# Mutating a minibinder against LWR-salt protein

The target was LWR-salt protein from Haloferacales, possibly a single domain of it.

Target sequence: MDSGYIFRVEFRLSPAIGSVEPHRFKTVYRHPLVAPPKDGWLFFRDWLWHGELTDRAQFRPIVSDALGVTVTNVQFSEVVISQPELECLDVAIENNLNKFGPDTSTAVRHAHLGSSIRVVDKA

Starting binder sequence: DEEEEEEEFEIKITIAKDEDKDQVGLRYVNYLYKMSKAFKDKKLFRRIIRSFIEAFKENGFDKSYIDVLENILKKQ

Modelled complex:
Amino acid sequence: MDSGYIFRVEFRLSPAIGSVEPHRFKTVYRHPLVAPPKDGWLFFRDWLWHGELTDRAQFRPIVSDALGVTVTNVQFSEVVISQPELECLDVAIENNLNKFGPDTSTAVRHAHLGSSIRVVDKA
Amino acid sequence: DEEEEEEEFEIKITIAKDEDKDQVGLRYVNYLYKMSKAFKDKKLFRRIIRSFIEAFKENGFDKSYIDVLENILKKQ
């Protein structure tokens, strides 16, 4: 399983002429897990709070553009991360605590991701 | 070992009495063609297109529309 922020997505087929059932489909969107300090590494700080999107309305069109379909719902599921990637993230958070509210890397991760972290072996 | 499911969706198309079946067929063929170029989840798209092929057959759409959809599927 590739590293990334995993979102459950609902989309519809559009335009609809005639009537089609089902008109709602489900897929998964993986947003890249960017290694610090590259641009985008702070995605979790900017978009997630306690394991949920802070602004689904703002994120939904981003996912629509990325997937090429009309997204009607997007929900954060979990971040998939290897142990080395998690360690790298923790070091980067610890060295940049002024960019966050909490005062430890563990507290920062919990505040934004909650318990929605899946550590995988990617060797 | 987990196998990927490639089963079709049960897509049902309802065409109102005042709707032109050929216009419906053309609109969906064009839409699915555009989707084939942009949609990233190839496994899901293949399931969707197979389901539309069966739905077109069930609704008696002209074979020319079905042939286009089958060509789209082959190119995925």
């Amino acid at each position: 399983m590739d590293s990334g922020y995993i979102f459950r997505v609902e989309f519809r087929l559009s335009p609809a002429i005639g009537s089609v059932e089902p008109h709602r489909f489900k897929t998964v969107y993986r947003h890249p897990l960017v290694a610090p300090p590259k641009d985008g590494w702070l995605f979790f700080r900017d978009w997630l709070w306690h394991g949920e999107l802070t602004d689904r309305a703002q994120f939904r069109p981003i996912v629509s553009d990325a997937l090429g379909v009309t997204v009607t719902n997007v929900q954060f599921s979990e971040v998939v991360i290897s142990q080395p990637e998690l360690e790298c993230l923790d070091v980067a958070i610890e060295n940049n605590l002024n960019k966050f509210g909490p005062d430890t890397s563990t507290a920062v991760r919990h505040a934004h991701l909650g318990s929605s972290i899946r550590v995988v072996d990617k060797a | 070992d987990e196998e990927e499911e490639e089963e079709e969706f049960e897509i049902k198309i309802t065409i109102a009495k005042d709707e032109d079946k050929d216009q419906v067929g053309l609109r969906y063929v064009n839409y699915l063609y555009k989707m084939s170029k942009a949609f990233k989840d190839k496994k899901l798209f293949r399931r969707i297109i197979r389901s539309f092929i069966e739905a077109f057959k069930e609704n008696g759409f002209d074979k020319s529309y079905i042939d286009v959809l089958e060509n789209i599927l082959k190119k995925q």

All structures and effects on binding described here were computed, not measured.

## Step 1: I11N/E19T

Computed binding went down with I11N/E19T. In the starting binder, loop residue I11 lay against target F25, and E19 hydrogen-bonded to the backbone of target G18. The variant could not be placed reliably. A polar amide may have suited the aromatic surface poorly, or threonine may have been too short to reach the backbone.

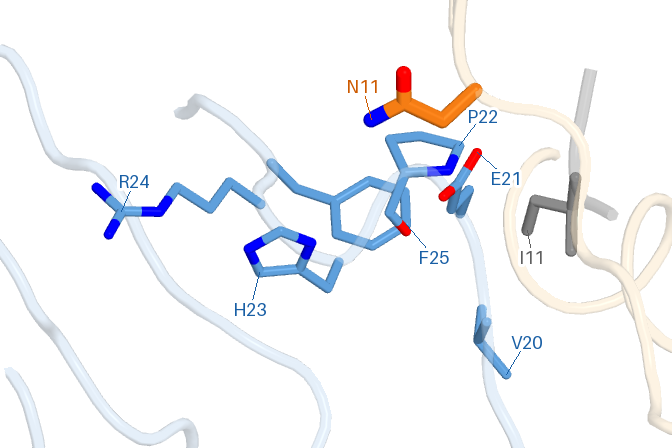
I11N overlaid on the parent pose, with the old side chain gray, the new one orange and target residues V20 to F25 blue. Only one of the repeated predictions is pictured each time, with dashes for its possible hydrogen bonds; some don't hold up in repeat predictions, and the text doesn't count them.

## Step 2: F9W/I48V

F9W/I48V was predicted to be tolerated, leaving binding about the same. Binder F9 had touched target F25, while I48 in helix 3 had met target F11 and F25. Both replacements stayed hydrophobic, which may explain the tolerance, although the variant's binding mode was uncertain. The pair was not adopted.

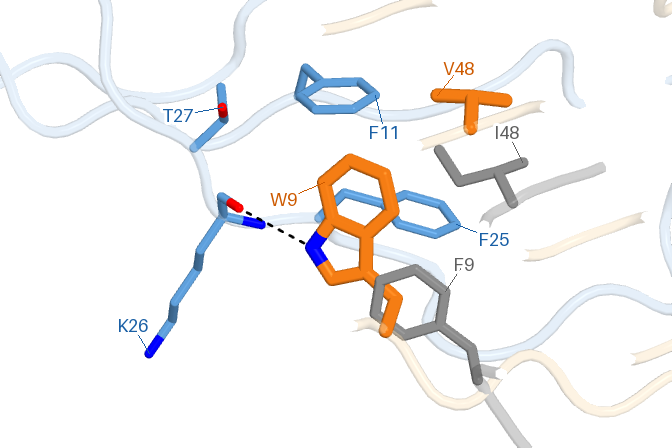
F9W and I48V beside target F11, F25, K26 and T27.

## Step 3: F9Y/T14S

The modelled interaction got weaker with F9Y/T14S. One mutation added a hydroxyl to the ring facing target F25. The other removed a branched side chain from binder strand 1, where the backbone paired with target S19. Serine generally favors strands less than threonine does, but without a dependable structure the cause remained open.

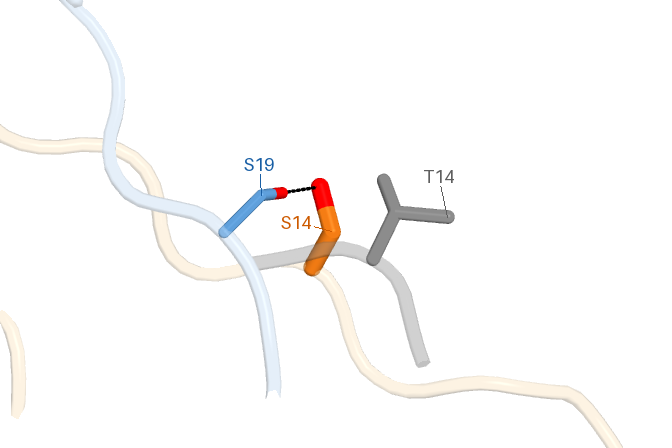
T14S next to target S19.

## Step 4: I48T

I48T alone was predicted to be damaging. The isoleucine had rested against target F11 and F25, and the variant had no well-defined placement. Threonine is about the size of the valine tolerated alongside F9W, so polarity next to these aromatic rings seemed a likelier problem than lost bulk.

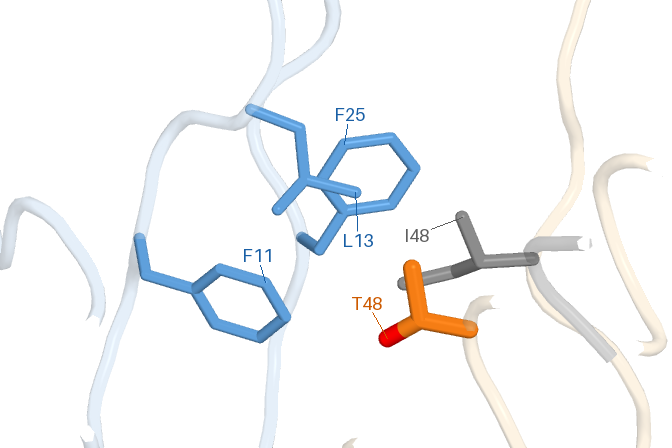
I48T with target F11, L13 and F25.

## Step 5: F39Y/L44F

F39Y/L44F lowered computed binding. Both original residues had leaned on target F11, with binder F39 also reaching target V69 and binder L44 reaching target T27. Enlarging both may have crowded this shared patch, though the new complex was too uncertain to show it.

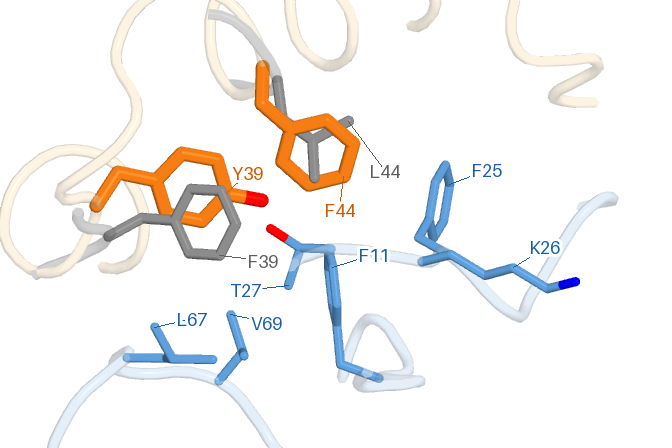
F39Y and L44F overlaid on the parent pose near target F11, T27 and V69.

## Step 6: F52Y

The F52Y variant was predicted to bind more weakly. Binder F52, in helix 3, had sat against target L13 and V20, and the tyrosine's contacts could not be established. Those aliphatic side chains offer a hydroxyl no partner, so burying one there was plausibly costly. The starting design remained the parent sequence.

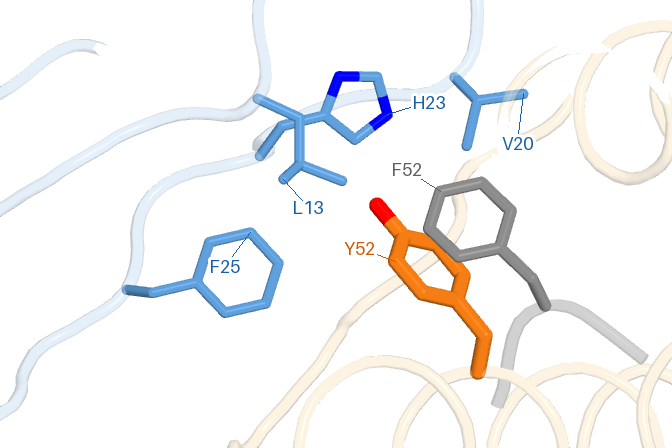
F52Y among target L13, V20, H23 and F25.

## Step 7: K12Y/R27D

With K12Y/R27D, computed binding went up sharply. In helix 2, binder R27 had simply rested on target I17. D27 fitted against target A16 and I17 and hydrogen-bonded to their backbone, as a short carboxylate can do with a loop's exposed amide groups. Binder Y12 kept the main-chain bond that K12 had made to target E21.

Elsewhere, binder I11 gained contact with target V20, while binder L44 and I48 lost target T27 and F11, respectively. The new hydrogen bonds suggested a role for the aspartate, but neither mutation was tested alone. Both entered the parent sequence.

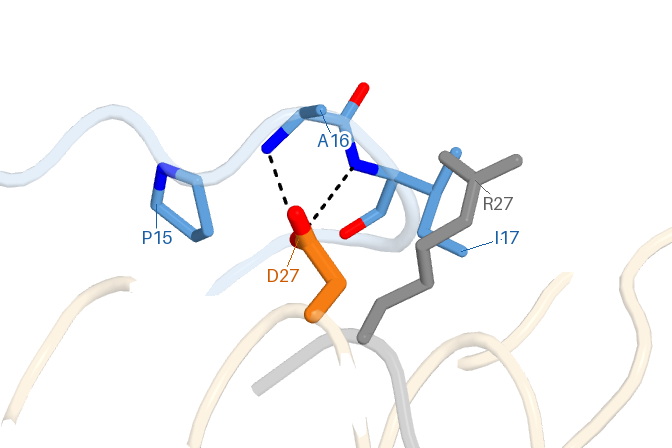
R27D beside target P15, A16 and I17.

## Step 8: F9M/D27W

F9M/D27W made the modelled interaction much weaker. In the parent sequence, F9 touched target P22 and F25, and D27 bonded to the backbone of target A16 and I17. No trustworthy arrangement emerged for the variant. Bulky tryptophan cannot accept hydrogen bonds as a carboxylate does, a plausible cause, although the methionine may also have contributed.

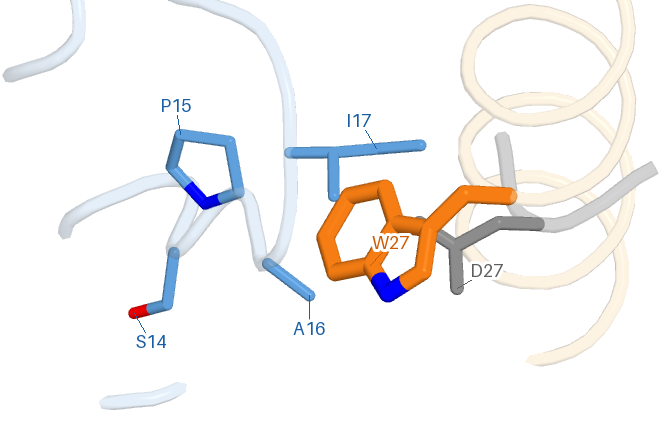
D27W with target S14, P15, A16 and I17.

## Step 9: T14V

Computed binding fell steeply with T14V. Valine preserved the backbone bond to target S19 and added contact with target E21. Farther away, binder M35 and F39 lost target F11, binder I48 switched from target F25 to F11, and binder L44 regained target T27. Since valine and threonine have nearly the same shape, the hydroxyl may have mattered, perhaps by influencing how the binder was seated.

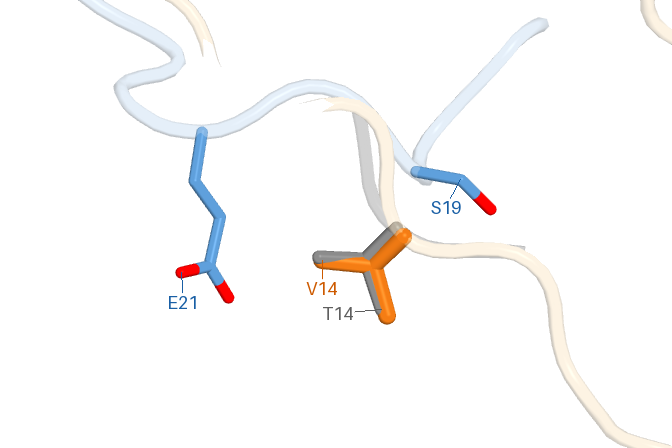
T14V near target S19 and E21, with the parent binder overlaid on the new pose.

## Step 10: T14Y/A38I

T14Y/A38I was predicted to be highly damaging. Binder T14 had paired with target S19, and A38 had only grazed target A66, L67 and G68. Neither replacement held a consistent contact, and the binder shifted. Its Y12 and E19 lost their hydrogen bonds to target E21 and G18, its I11 moved from target V20 to F25, and its I48 picked up target F11. Extra bulk at either site may have pulled the strands apart.

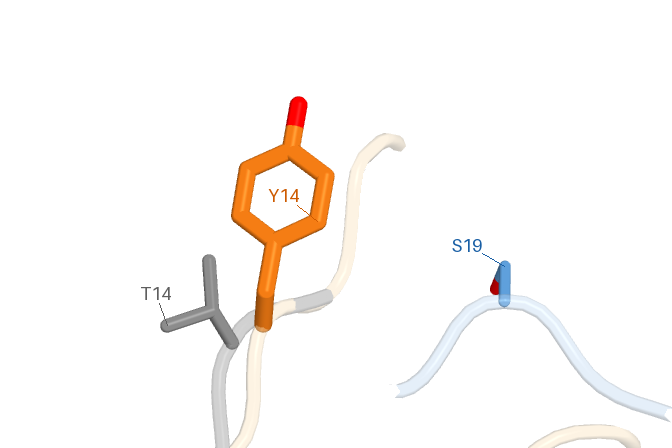
T14Y near target S19, with the parent binder superimposed on the new pose.

## Step 11: E10R

The E10R variant was predicted to bind far more weakly. Both glutamate and arginine merely brushed target E21 and P22, but binder E19 lost its bond to the backbone of target G18. The charge reversal may have acted indirectly, since local contacts did not explain so large a drop.

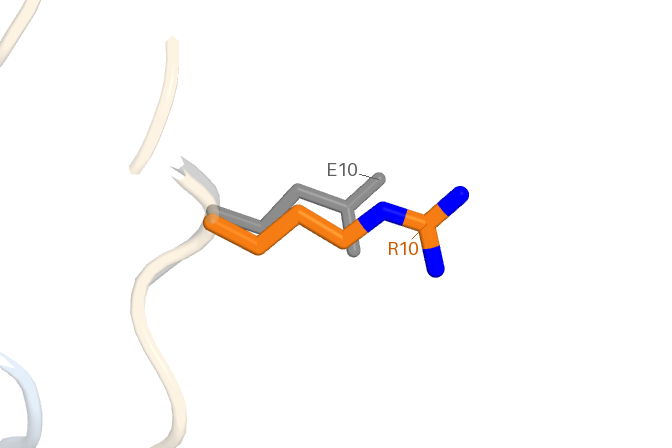
E10R, with no target residue near enough to be drawn.

## Step 12: F9I

F9I strengthened the modelled interaction. Phenylalanine had touched target P22 and F25, whereas isoleucine retained only F25, so added contact did not account for the gain. A compact, branched hydrophobic residue may have fitted this binder loop more comfortably. F9I was carried into the parent sequence.

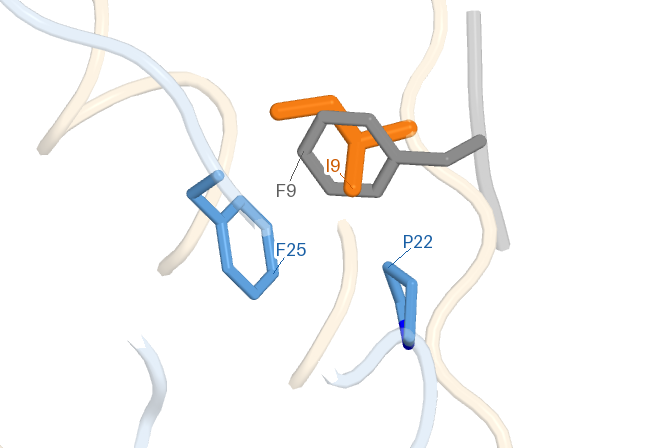
F9I beside target P22 and F25.

## Step 13: Q23Y/M35E

Q23Y/M35E sent computed binding down substantially. Within binder helix 2, Q23 had scarcely reached target I17, while M35 had nestled against target L13 and V69. The variant's position on the target was unresolved. A charge in that hydrophobic patch seemed the likelier liability, but the mutations were not separated.

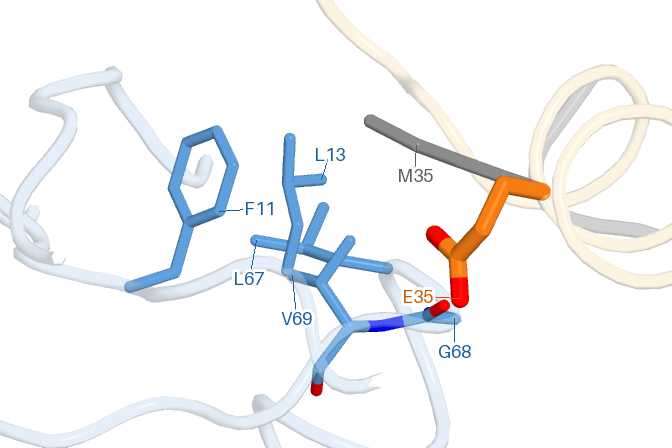
M35E overlaid on the parent pose near target F11, L13 and V69.

## Step 14: T14S/F39L

The modelled interaction became far weaker with T14S/F39L. Serine maintained the pairing with target S19. Binder F39 had contacted target F11, T27, L67 and V69 and made a main-chain bond to L67, whereas leucine only skimmed F11 and L67. Binder D27 also lost its bond to target I17, and binder L44 gained target F25. Leucine probably underfilled the ring's space, although T14S had also been part of the loss in step 3.

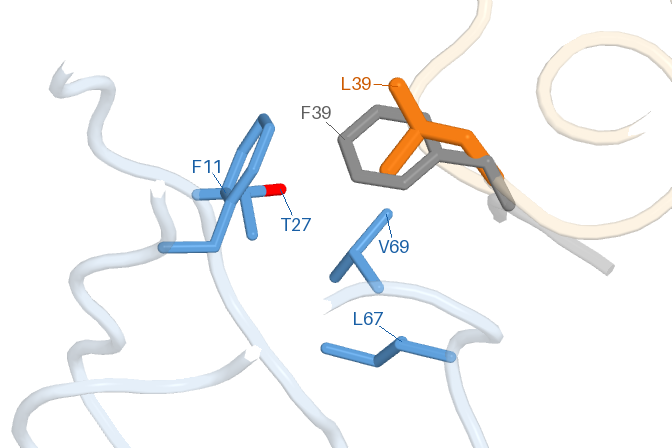
F39L among target F11, T27, L67 and V69.

## Step 15: D41T

D41T caused a large fall in computed binding. The binder's loop aspartate had hydrogen-bonded to target T27, and threonine found no lasting contact. The bonds from binder D27 to target I17 and from binder F39 to target L67 also disappeared. The carboxylate may therefore have helped position the binder beyond its own loop.

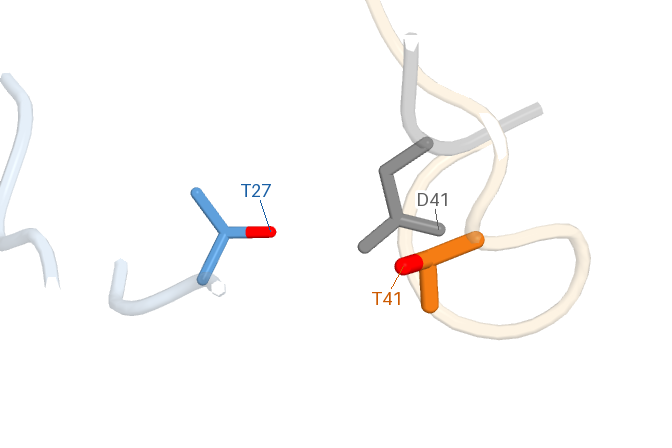
D41T next to target T27.

## Step 16: Y31F/L44Y

Y31F/L44Y was predicted to be severely damaging. Binder Y31 had lain along target L13, S14 and P15 and hydrogen-bonded to the S14 backbone, while binder L44 had touched target F11. The variant could not be positioned with confidence. Removing a hydroxyl that apparently had a partner, adding a bulky phenol beside target F11, or both could have been responsible.

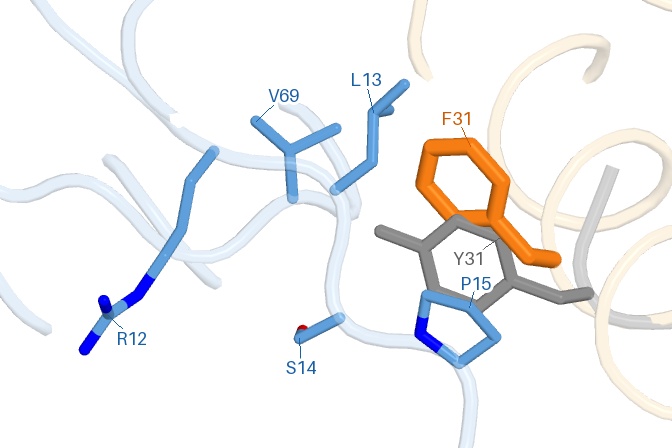
Y31F overlaid on the parent pose near target L13, S14 and P15.

## Step 17: Y31Q/A38H

Much weaker binding was predicted for Y31Q/A38H. Glutamine can form hydrogen bonds, but it lacks the ring that had covered target L13 to P15. Histidine added bulk where alanine had lightly met target A66 to G68. Either could have spoiled the fit, and no reliable complex was available to distinguish them.

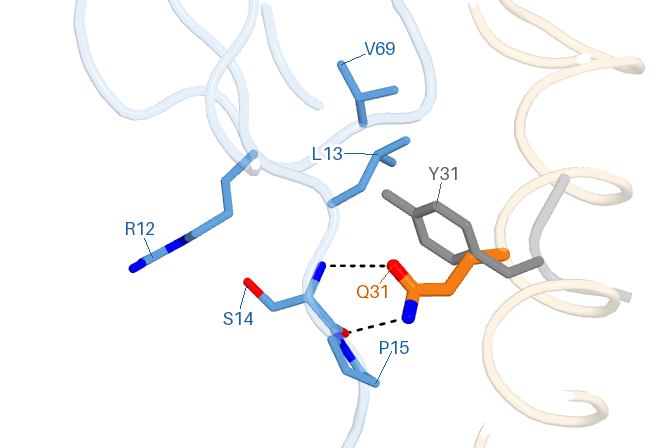
Y31Q with target R12, L13, S14, P15 and V69.

## Step 18: I11L/K40Q

I11L/K40Q was predicted to be advantageous. Leucine kept the isoleucine's contact with target V20. Binder K40 had hardly engaged target A66 and L67, whereas Q40 settled against target Y29 and L67 and hydrogen-bonded to the backbone of target R30. A neutral amide, able to donate and accept hydrogen bonds, may have suited this site better than lysine.

Binder I9 also gained target P22, and binder A38 took over packing against target L67 from F39. The benefit could not be assigned to one mutation, and both joined the parent sequence.

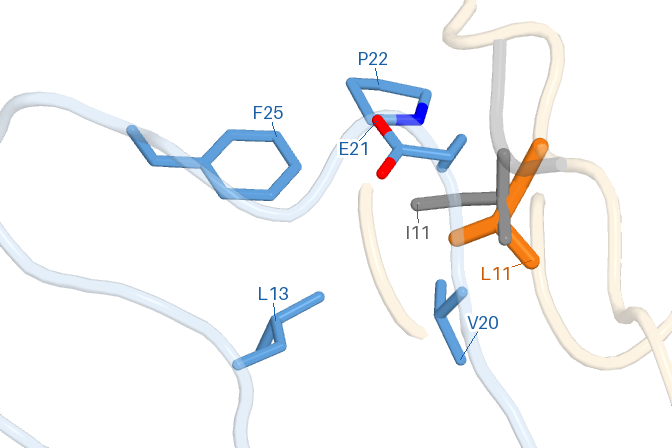
I11L among target L13, V20, E21, P22 and F25.

## Step 19: F39W/L44M

Computed binding dropped heavily with F39W/L44M. Tryptophan retained contact with target F11, T27 and V69 and now pressed against L67, but lost the backbone bond to it. Methionine extended the leucine's contact with target F11 to F25, K26 and T27, while binder I48 lost target F25. The broader contacts may have come at the expense of a better fit, and the pair was not kept.

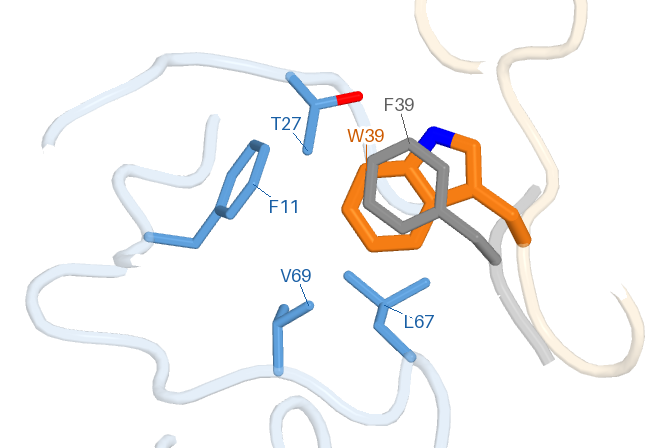
F39W beside target F11, T27, L67 and V69.

## The final design

The best design came from step 18 and carried F9I/I11L/K12Y/R27D/K40Q. It was predicted to bind far more tightly than the starting design, with a confidently modelled interface.

Final binder sequence: DEEEEEEEIELYITIAKDEDKDQVGLDYVNYLYKMSKAFQDKKLFRRIIRSFIEAFKENGFDKSYIDVLENILKKQ

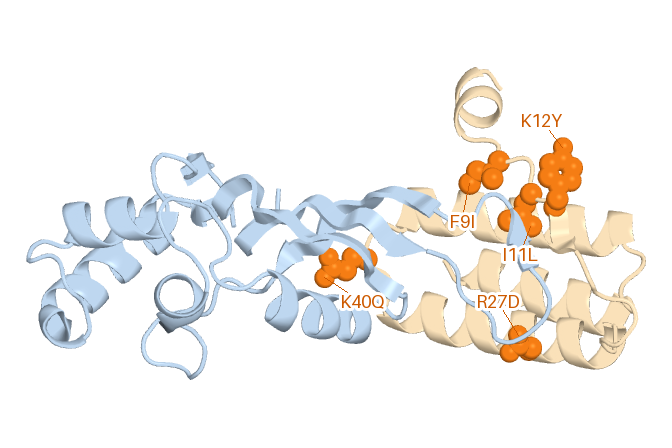
The final complex, with the target pale blue, the binder pale orange and side chains that differ from the start as orange spheres.

## What the target wants from a binder

The predictions favored hydrophobic cover for target F11, L13, V20, F25 and V69, supplied by binder I9, L11, M35, F39, L44, I48 and F52. Isoleucine was preferred to phenylalanine at binder position 9. At position 39, phenylalanine fared better than smaller or larger residues, although these were tested only in pairs.

Around that core, the models favored hydrogen bonds to the target backbone. Binder Y12 and T14 paired through their main chain with target E21 and S19. The binder's acidic E19 and D27 and aromatic Y28 and Y31 engaged the target stretch from S14 to S19. Binder Q40 reached the backbone of target R30, and neighboring D41 bonded to target T27. The binder's D27 and Q40 each arrived with a second mutation, so their individual value remained an inference.

The predictions argued against adding hydroxyls at binder positions 48 and 52, reversing the charge at 10, or exchanging T14 for valine or D41 for threonine. Paired mutations gave more tentative warnings against a charge at 35, larger residues at 38, aromatic rings at 44 and the loss of tyrosine at 31. Overall, they favored a close fit that preserved the hydrogen bonds over simply touching more of the target.